# Designing a nanobody against a bacterial plasmid stabilization protein

The target was a plasmid stabilization protein from bacteria, and the sequence used may represent one domain of it.

Target sequence: MNYAFHPEALQEYLDGVSWYAHISPRVAEAFILDAEGAIERILTHPRAWPVLEDDVRRCLLKRFPFAIYYCIEDAAITLYAVMHTSRRPGYWRSRTE

Its binding site was largely helical. Residues L10, Y13, L14, V17, S18 and A21 formed a mostly nonpolar stretch, while P25, A28, E29, I32, L33, E36, I39, E40 and L43 mixed hydrophobic and acidic side chains. Y3 and F5 contributed from a strand.

The binder was a 124-residue nanobody, numbered here sequentially along its chain rather than by an antibody convention.

Starting design: QVQLVESVGGLVQPGDSLRLSCAASGPRFPVLGMAWFRQVPGKEREFVSHINFQDSANYADSVEGRFTISRDSAKRTVYLQMNTLAPEDTAAYYCAAGKDVVGPVTRPEDVDSWGQGTLVTVSS

This is the structural model for those sequences.
């Protein structure tokens, strides 16, 4: 199953990588591995997480305080947000339009 | 596990331009540092250009002002625009992906994955 980042979700992911890279390259690498693991779980079991609203689902990272928000559209998955869990959900809602 | 495939190079005349592309596969492309290196037979691979995930670019002195590196995240592709080519630019050109997310990719030991290489010949 294929996936793509919404442009703003990609920027959020890259911003997270940059933030952890300021701590150390090793921490940034761990964040990337955690995000890749979450994406792999989404691709392998796309319906394993419940729909929250408007067909959007959420997968939490295992080690870092982030969540990936996504939708399933036929044969593809769109990642709409890579969100720090301290933020209020919903700011990404316009991205699904 | 990034796989890198360069476009076909070519034979050109001095003063010509040529654009190389490098298609990258794998989930890590958005965060990778990417680079171009070149090699003349009998010599070590030498740095040409590097671009990081934030689109910050560096160039070897010998190509600065003539070559431009860029990337297209949607197409998962890195480009090298080579202008004002000279016979000294004749080499095998290699696309490269770095070991570290944030570190520069300016030496062969910084590279995790190499493309197969593509020959660019500038006639003398």
């Amino acid at each position: 199953m294929n996936y793509a980042f919404h442009p703003e979700a990609l920027q959020e992911y890259l911003d997270g990588v940059s933030w952890y890279a300021h701590i150390s390259p090793r921490v940034a690498e761990a964040f990337i591995l955690d995000a890749e693991g979450a994406i792999e779980r989404i691709l392998t079991h796309p319906r394993a997480w419940p729909v929250l609203e408007d067909d959007v689902r959420r997968c939490l990272l295992k080690r870092f305080p982030f969540a990936i928000y996504y939708c399933i559209e036929d044969a593809a998955i769109t990642l709409y947000a890579v969100m720090h869990t301290s933020r209020r959900p919903g700011y990404w809602r316009s991205r699904t339009e | 596990q990034v796989q890198l495939v360069e476009s076909v190079g070519g034979l050109v005349q001095p003063g010509d331009s040529l654009r190389l592309s490098c298609a990258a596969s794998g989930p890590r492309f958005p965060v990778l540092g990417m680079a171009w290196f070149r090699q003349v037979p009998g010599k070590e691979r030498e740095f040409v250009s590097h671009i990081n995930f934030q689109d910050s670019a560096n160039y070897a002195d010998s190509v600065e002002g003539r070559f431009t590196i860029s990337r297209d995240s949607a197409k998962r592709t890195v480009y090298l625009q080579m202008n004002t080519l000279a016979p000294e630019d004749t080499a095998a050109y290699y696309c490269a992906a770095g070991k570290d997310v944030v570190g520069p990719v300016t030496r062969p030991e910084d590279v995790d994955s190499w493309g197969q290489g593509t020959l660019v010949t500038v006639s003398s």

Initially, R28 in the binder's CDR1 loop formed salt bridges with target E29 and E36, P30 rested on target L10, and V31 lay against target Y13 and I32. In CDR2, F53 covered target V17 and S18, and Q54 hydrogen-bonded to S18. In CDR3, V101 and V102 met target I32 and P25, respectively.

All structures, and the effect of every change, were inferred from computational predictions rather than measured. Each mutant was built from the running best and compared with it.

## 1. Mutant V31A

In the prediction, V31A was a loss for binding. The CDR1 valine had packed against target Y13 and I32, whereas the alanine mutant could not be placed reliably on the target. Alanine lacks the branching methyl groups of valine, so it probably left this hydrophobic space underfilled. The starting design remained the running best.

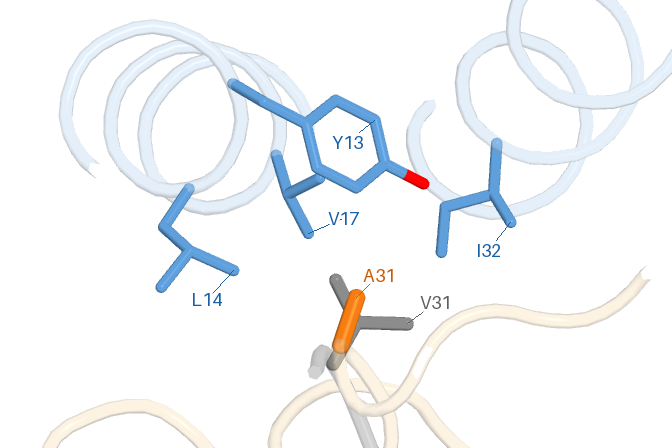
The V31A change near target Y13, L14, V17 and I32, with the old side chain in gray, the new one in orange and target residues in blue. In every panel, a dashed line is a polar contact in that particular model; the description keeps to bonds found in a majority of the models.

## 2. Mutant F53Y+K99R

Within the binder, the F53Y+K99R changes increased predicted affinity for the target. In CDR2, tyrosine kept phenylalanine's contact with target V17 and added a hydrogen bond to S18, suiting a surface where nonpolar and polar groups adjoin. In CDR3, lysine had made no lasting contact, but arginine formed a salt bridge with target E29. Either change could have been responsible, and both entered the running best.

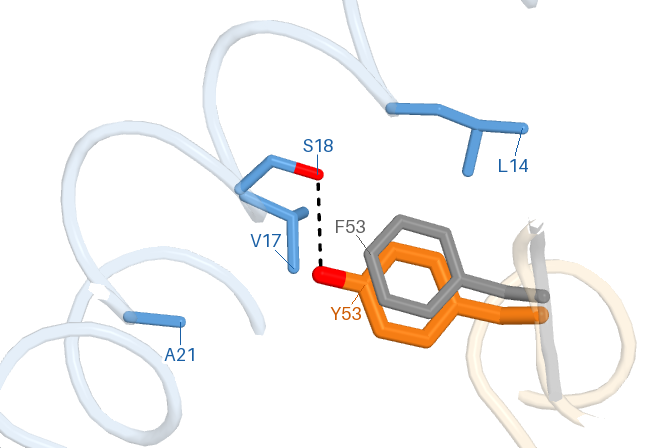
The F53Y change beside target L14, V17, S18 and A21.

## 3. Mutant Y53L

What Y53L did was sharply reduce predicted binding. Tyrosine had packed on target V17 and hydrogen-bonded to S18; with leucine, no dependable binding arrangement emerged. Leucine is hydrophobic but has neither a broad ring nor a hydroxyl, and the interface at this stage may have been unable to spare that contact surface. Y53 was retained.

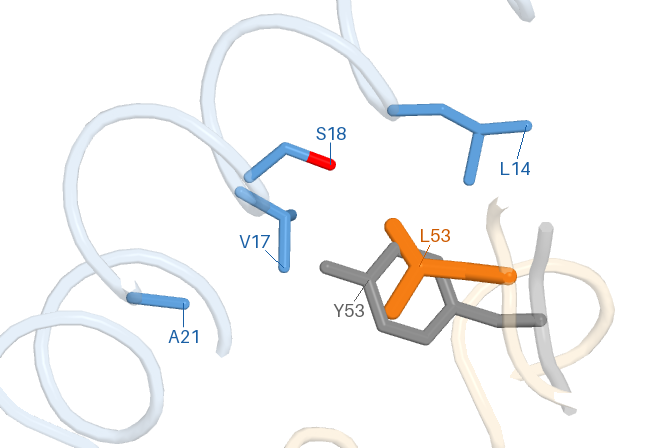
The Y53L change beside target L14, V17, S18 and A21.

## 4. Mutant R28S

R28S was worth examining because it impaired predicted binding to the target. The CDR1 arginine had lain along target I32 and E36 and paired its positive charge with E36. Short, neutral serine cannot form a salt bridge, which may explain why the model no longer settled on a complex in this background. The change was discarded.

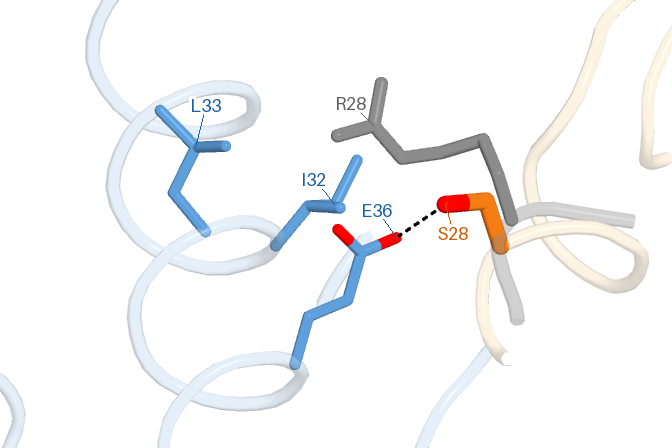
The R28S change near target I32, L33 and E36.

## 5. Mutant Y53H

Per the model, Y53H probably impaired recognition of the target, and by a large margin. Tyrosine's contacts with target V17 and S18 gave way to an uncertain placement of the binder. Histidine is aromatic and can form hydrogen bonds, but its smaller, more polar ring was presumably a poor partner for the valine. Tyrosine stayed.

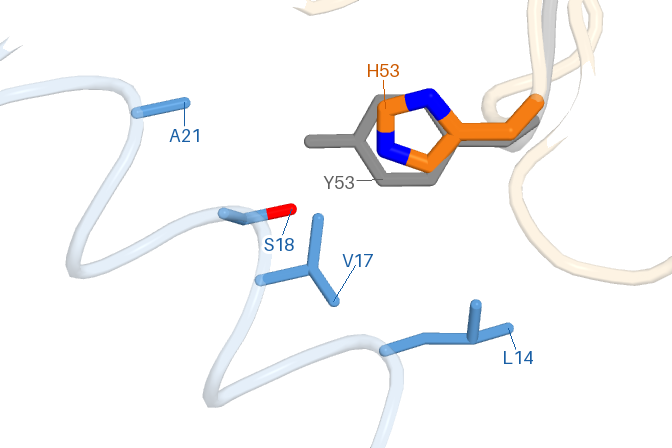
The Y53H change beside target L14, V17, S18 and A21.

## 6. Mutant D55G

On the computed evidence, D55G was a gain for binding. Neither aspartate nor glycine at this CDR2 position made persistent contact with the target, but nearby binder Y53 gained packing against target L14. Glycine permits backbone angles that other residues disfavor, so it may have let the loop settle closer; removing a negative charge could also have helped. G55 joined the running best.

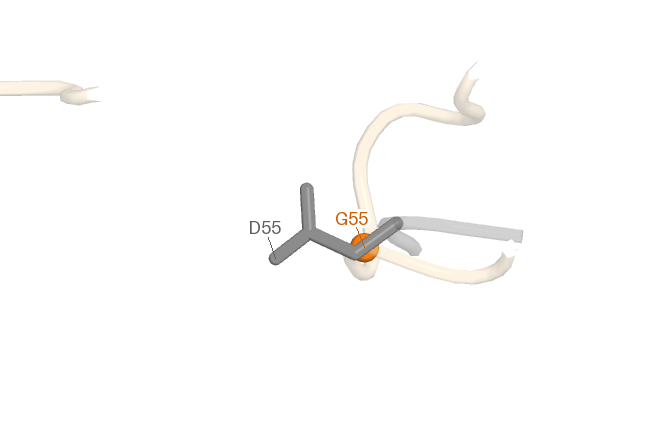
The D55G change, with no target residue close enough to be drawn.

## 7. Mutant Y53F

Within the binder, the Y53F change did not appreciably alter predicted affinity. Phenylalanine preserved the packing on target L14, V17 and S18 but lost the hydrogen bond to S18, while binder Q54 gained one to target Q11. The tyrosine hydroxyl thus appeared dispensable here, a reminder that a modelled hydrogen bond need not bring a net benefit. The running best kept Y53.

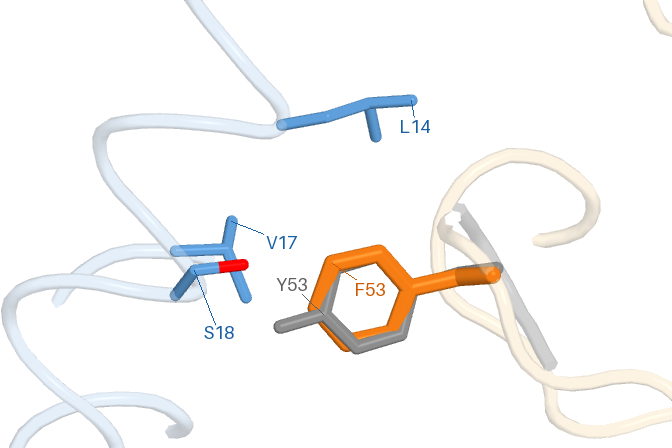
The Y53F change beside target L14, V17 and S18.

## 8. Mutant R28S+P30L

What R28S+P30L did was greatly reduce predicted binding. Binder R28 had supplied packing on target I32 and E36 and a salt bridge to E36, while P30 had only grazed target L10 and L14. The mutant had no trustworthy bound structure. Lost charge pairing and an altered CDR1 shape were both plausible causes, but this comparison could not separate them. Neither change was kept.

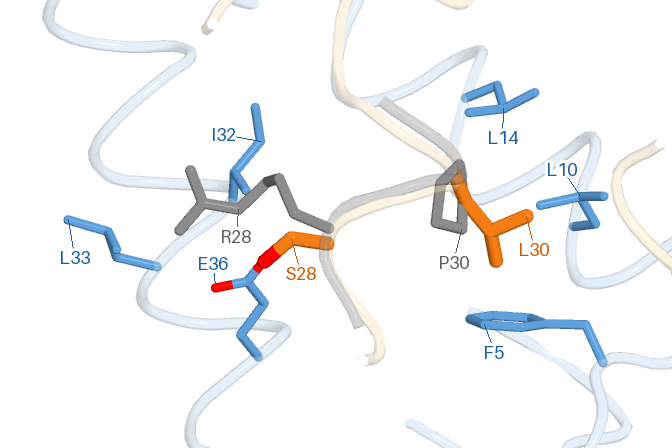
The R28S+P30L changes near target F5, L10, L14, I32, L33 and E36.

## 9. Mutant P27I

P27I merited attention because it improved predicted binding to the target. The CDR1 proline had merely brushed target Y3 and E36, whereas isoleucine packed against Y3, E36, I39 and E40. Glutamates have nonpolar carbons behind their charged tips, so this patch could plausibly welcome a hydrocarbon side chain. Binder framework residue R76 also gained contact with target Y3, although R28 lost its packing on I32. I27 was carried forward.

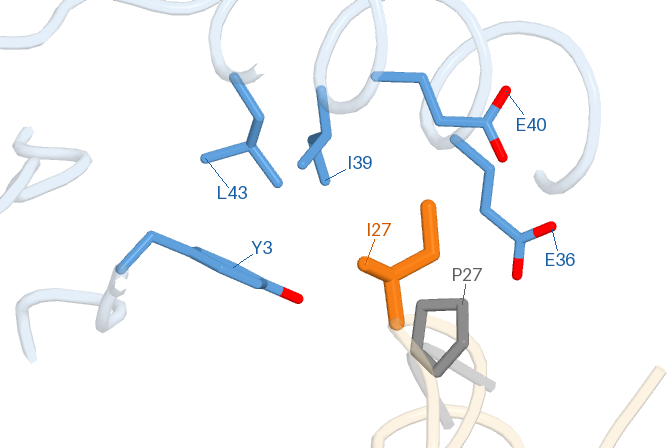
The P27I change among target Y3, E36, I39, E40 and L43.

## 10. Mutant I27H

According to the model, I27H probably caused a severe loss of target recognition. Histidine packed on and hydrogen-bonded to target Y3 but gave up isoleucine's contacts with E36, I39 and E40. Its flat, polar ring apparently fitted the patch poorly.

The effects spread. Binder R28 gained a salt bridge to target E29 and packing on I32, while R99 lost its bridge to E29. Binder Y53 traded its hydrogen bond to target S18 for packing, and R76 left target Y3. Isoleucine was retained.

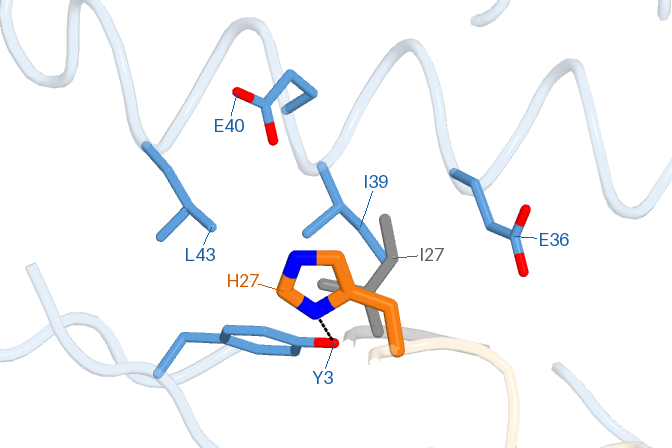
The I27H change among target Y3, E36, I39, E40 and L43.

## 11. Mutant I27N+R28F

In the prediction, I27N+R28F was a heavy loss for binding. Binder I27 had packed on target Y3, E36, I39 and E40, and R28 had formed a salt bridge with E36. The mutant yielded no convincing complex. A polar amide now replaced the hydrocarbon and an uncharged ring replaced the cation, so either mismatch could have contributed. Both changes were dropped.

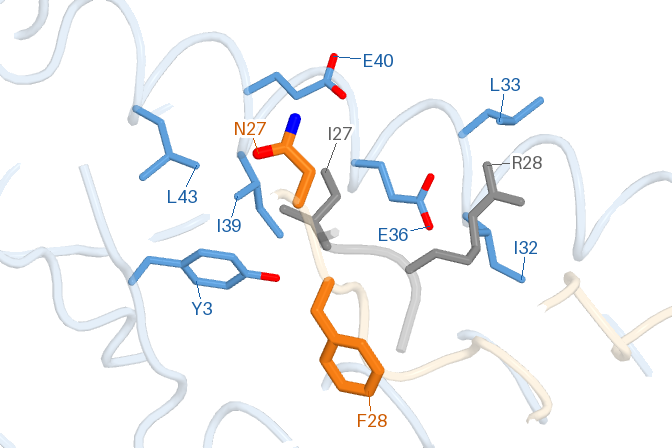
The I27N+R28F changes near target Y3, I32, L33, E36, I39, E40 and L43.

## 12. Mutant P30I

Within the binder, the P30I change markedly decreased predicted affinity. Proline had rested on target L10, and isoleucine extended the contact to F5 and Y13. Binder R28 regained target I32, while I27 lost E40. The broader hydrophobic contact did not account for the outcome. One possibility was that proline, whose ring restrains the backbone, had held CDR1 in a favorable shape. P30 stayed.

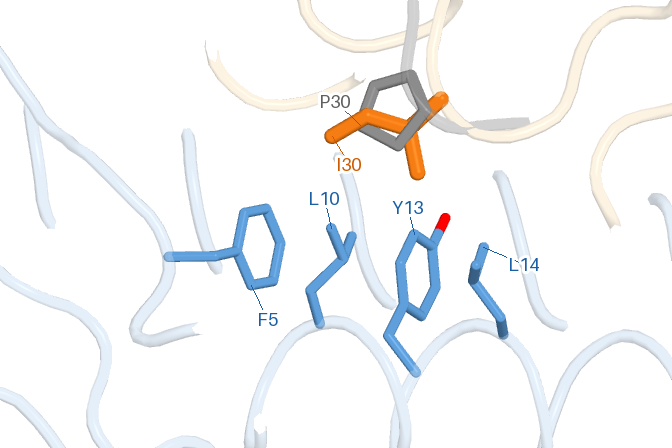
The P30I change near target F5, L10, Y13 and L14.

## 13. Mutant I27P+Y53T

What I27P+Y53T did was cut predicted binding steeply, leaving the binder's position unresolved. Restoring proline removed the isoleucine that had packed on target Y3, E36, I39 and E40. Threonine replaced a tyrosine that had covered target L14 and V17 and hydrogen-bonded to S18. Proline was already the less favored option at position 27, so threonine's own effect could not be judged. The running best was unchanged.

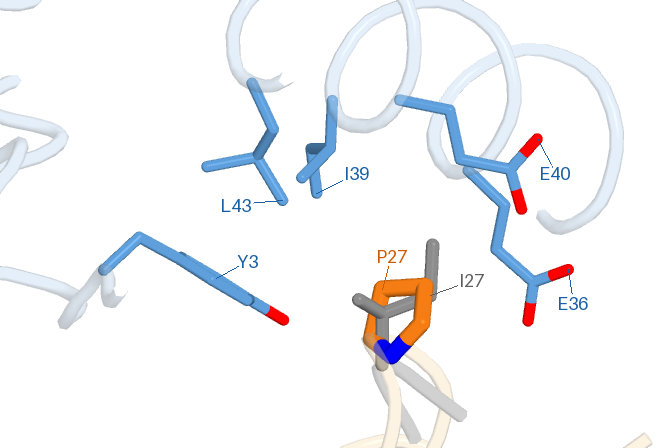
The I27P change among target Y3, E36, I39, E40 and L43.

## 14. Mutant R28S

R28S was worth a second look because it now left predicted binding essentially unmoved. Serine replaced arginine's packing and salt bridge at target E36 with a hydrogen bond to the same residue. Since mutant 4, the binder had acquired G55 and I27, which may have made it less dependent on this charge pair. With no gain from serine, R28 was kept.

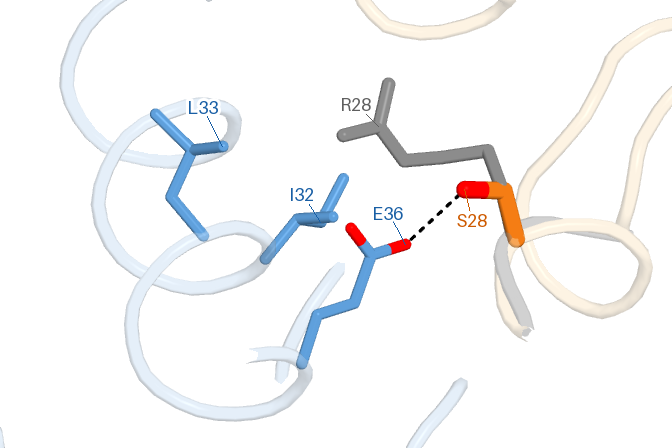
The R28S change near target I32, L33 and E36.

## 15. Mutant V31L

Per the model, V31L probably weakened recognition of the target drastically. Valine had fitted against target Y13 and I32, but the leucine mutant had no well-defined binding mode. Leucine is longer and branches farther from the backbone, so it may have crowded the site. Together with V31A, this suggested a space closely matched to valine, which was retained.

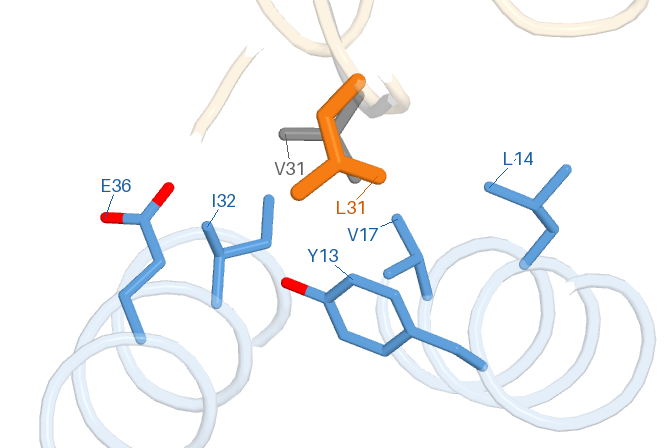
The V31L change near target Y13, L14, V17, I32 and E36.

## 16. Mutant P30L

On the computed evidence, P30L was a major loss for binding. Leucine kept proline's contact with target L10 and added F5, and binder R28 gained packing on target I32. However, binder I27 lost target E40 and R76 lost target Y3. As with P30I, a larger side chain lacking proline's backbone restraint may have disturbed the seating of CDR1. The change was not adopted.

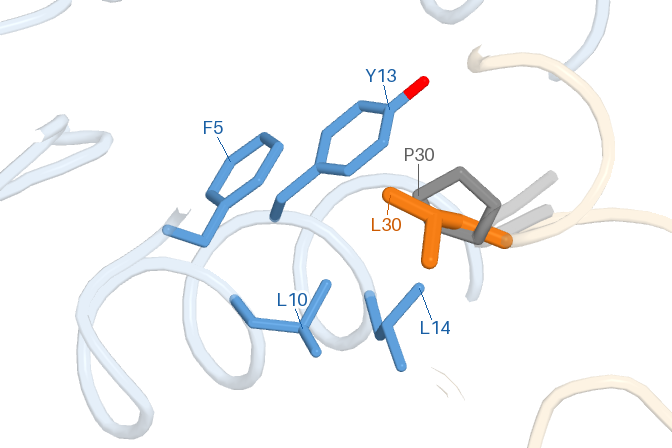
The P30L change near target F5, L10, Y13 and L14.

## 17. Mutant Y53L

Within the binder, the Y53L change this time left predicted affinity about the same. Leucine kept tyrosine's contact with target L14 but lost V17 and the hydrogen bond to S18. Binder Q54 gained a hydrogen bond to target Q11, V101 gained packing on target P25, and R76 lost target Y3. The contrast with mutant 3 suggested that G55, I27 or both had made the interface more forgiving. Y53 remained.

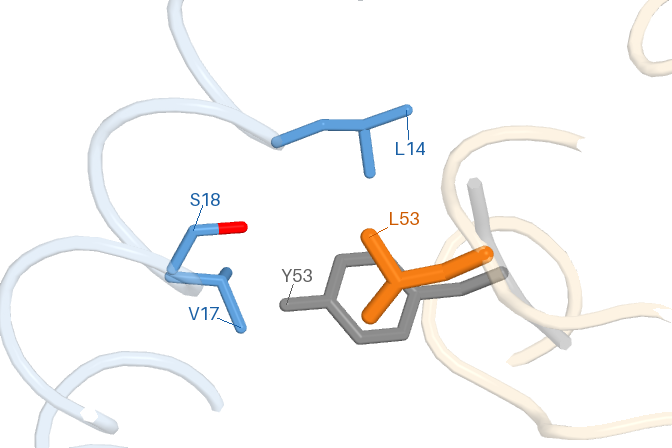
The Y53L change beside target L14, V17 and S18.

## 18. Mutant M34L

What M34L did was boost predicted binding. Neither methionine nor leucine at this CDR1 position touched the target consistently, so the contacts offered no explanation. This position usually points into the nanobody core, where the less flexible leucine might have supported the loop better, though that was conjecture. L34 entered the running best.

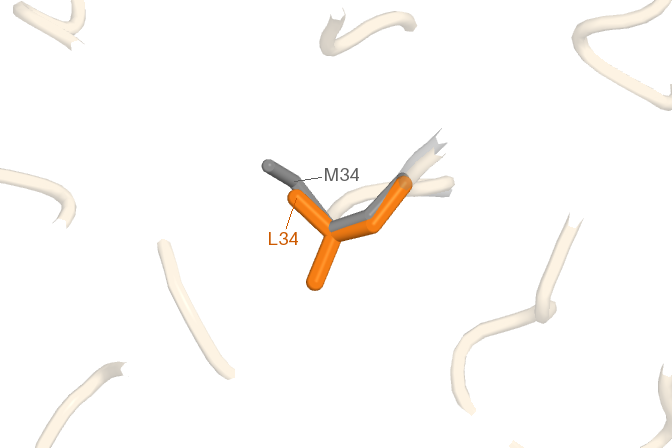
The M34L change, with no target residue close enough to be drawn.

## 19. Mutant I27M

I27M was instructive because it scarcely moved predicted binding. In the running best, isoleucine packed on target Y3, E36 and E40; methionine kept these contacts and also reached I39. Meanwhile, binder R76 lost a hydrogen bond to the backbone of target Y3. The patch appeared to accept either branched or unbranched hydrophobic side chains of this size. I27 was kept.

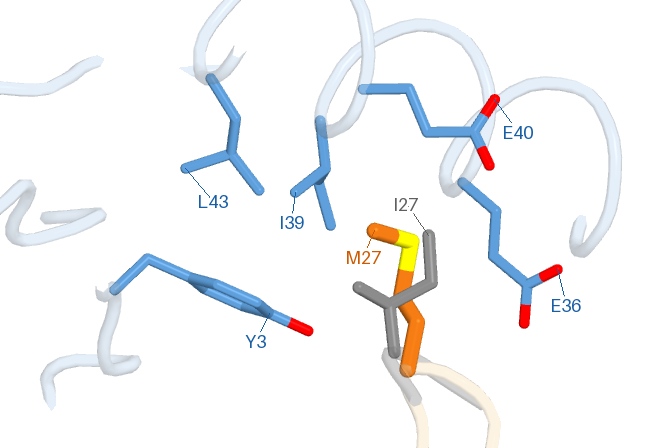
The I27M change among target Y3, E36, I39, E40 and L43.

## The resulting design

The best design overall was mutant 18, which carried P27I+M34L+F53Y+D55G+K99R relative to the start. Its predicted binding was far better than that of the starting design, and its interface was modelled with confidence.

Final design: QVQLVESVGGLVQPGDSLRLSCAASGIRFPVLGLAWFRQVPGKEREFVSHINYQGSANYADSVEGRFTISRDSAKRTVYLQMNTLAPEDTAAYYCAAGRDVVGPVTRPEDVDSWGQGTLVTVSS

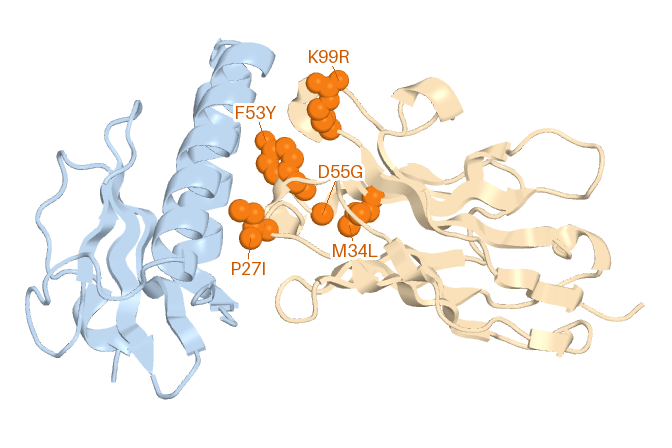
The final complex, with the target in pale blue, the binder in pale orange and side chains that differ from the start as orange spheres.

## What the predictions favored at this site

CDR1 carried much of the modelled interface. The predictions favored a sizeable aliphatic side chain, isoleucine or methionine, at binder position 27 against target Y3, E36 and E40; proline and especially histidine fared worse. They favored proline at position 30, against target L10 and Y13, and valine at position 31, against target Y13, V17 and I32. Isoleucine or leucine at 30 and alanine or leucine at 31 were substitutions to avoid, despite being nonpolar.

At binder position 53, tyrosine or phenylalanine suited target L14 and V17, histidine was disfavored, and leucine was tolerated only in the improved background. Likewise, arginine at position 28 was the safer partner for target E36, with serine sufficing only later. Binder Q54, R76 and V101 completed the interface at target S18, the Y3 backbone and A28, respectively, but were never varied.

Away from direct contact, the predictions favored G55 and L34 in the binder. R99 was never tested alone, and its salt bridge was absent from the final interface. Overall, the predictions favored closely fitted hydrophobic side chains on suitably shaped loops, and disfavored adding bulk at positions 30 and 31 or a polar ring at positions 27 and 53.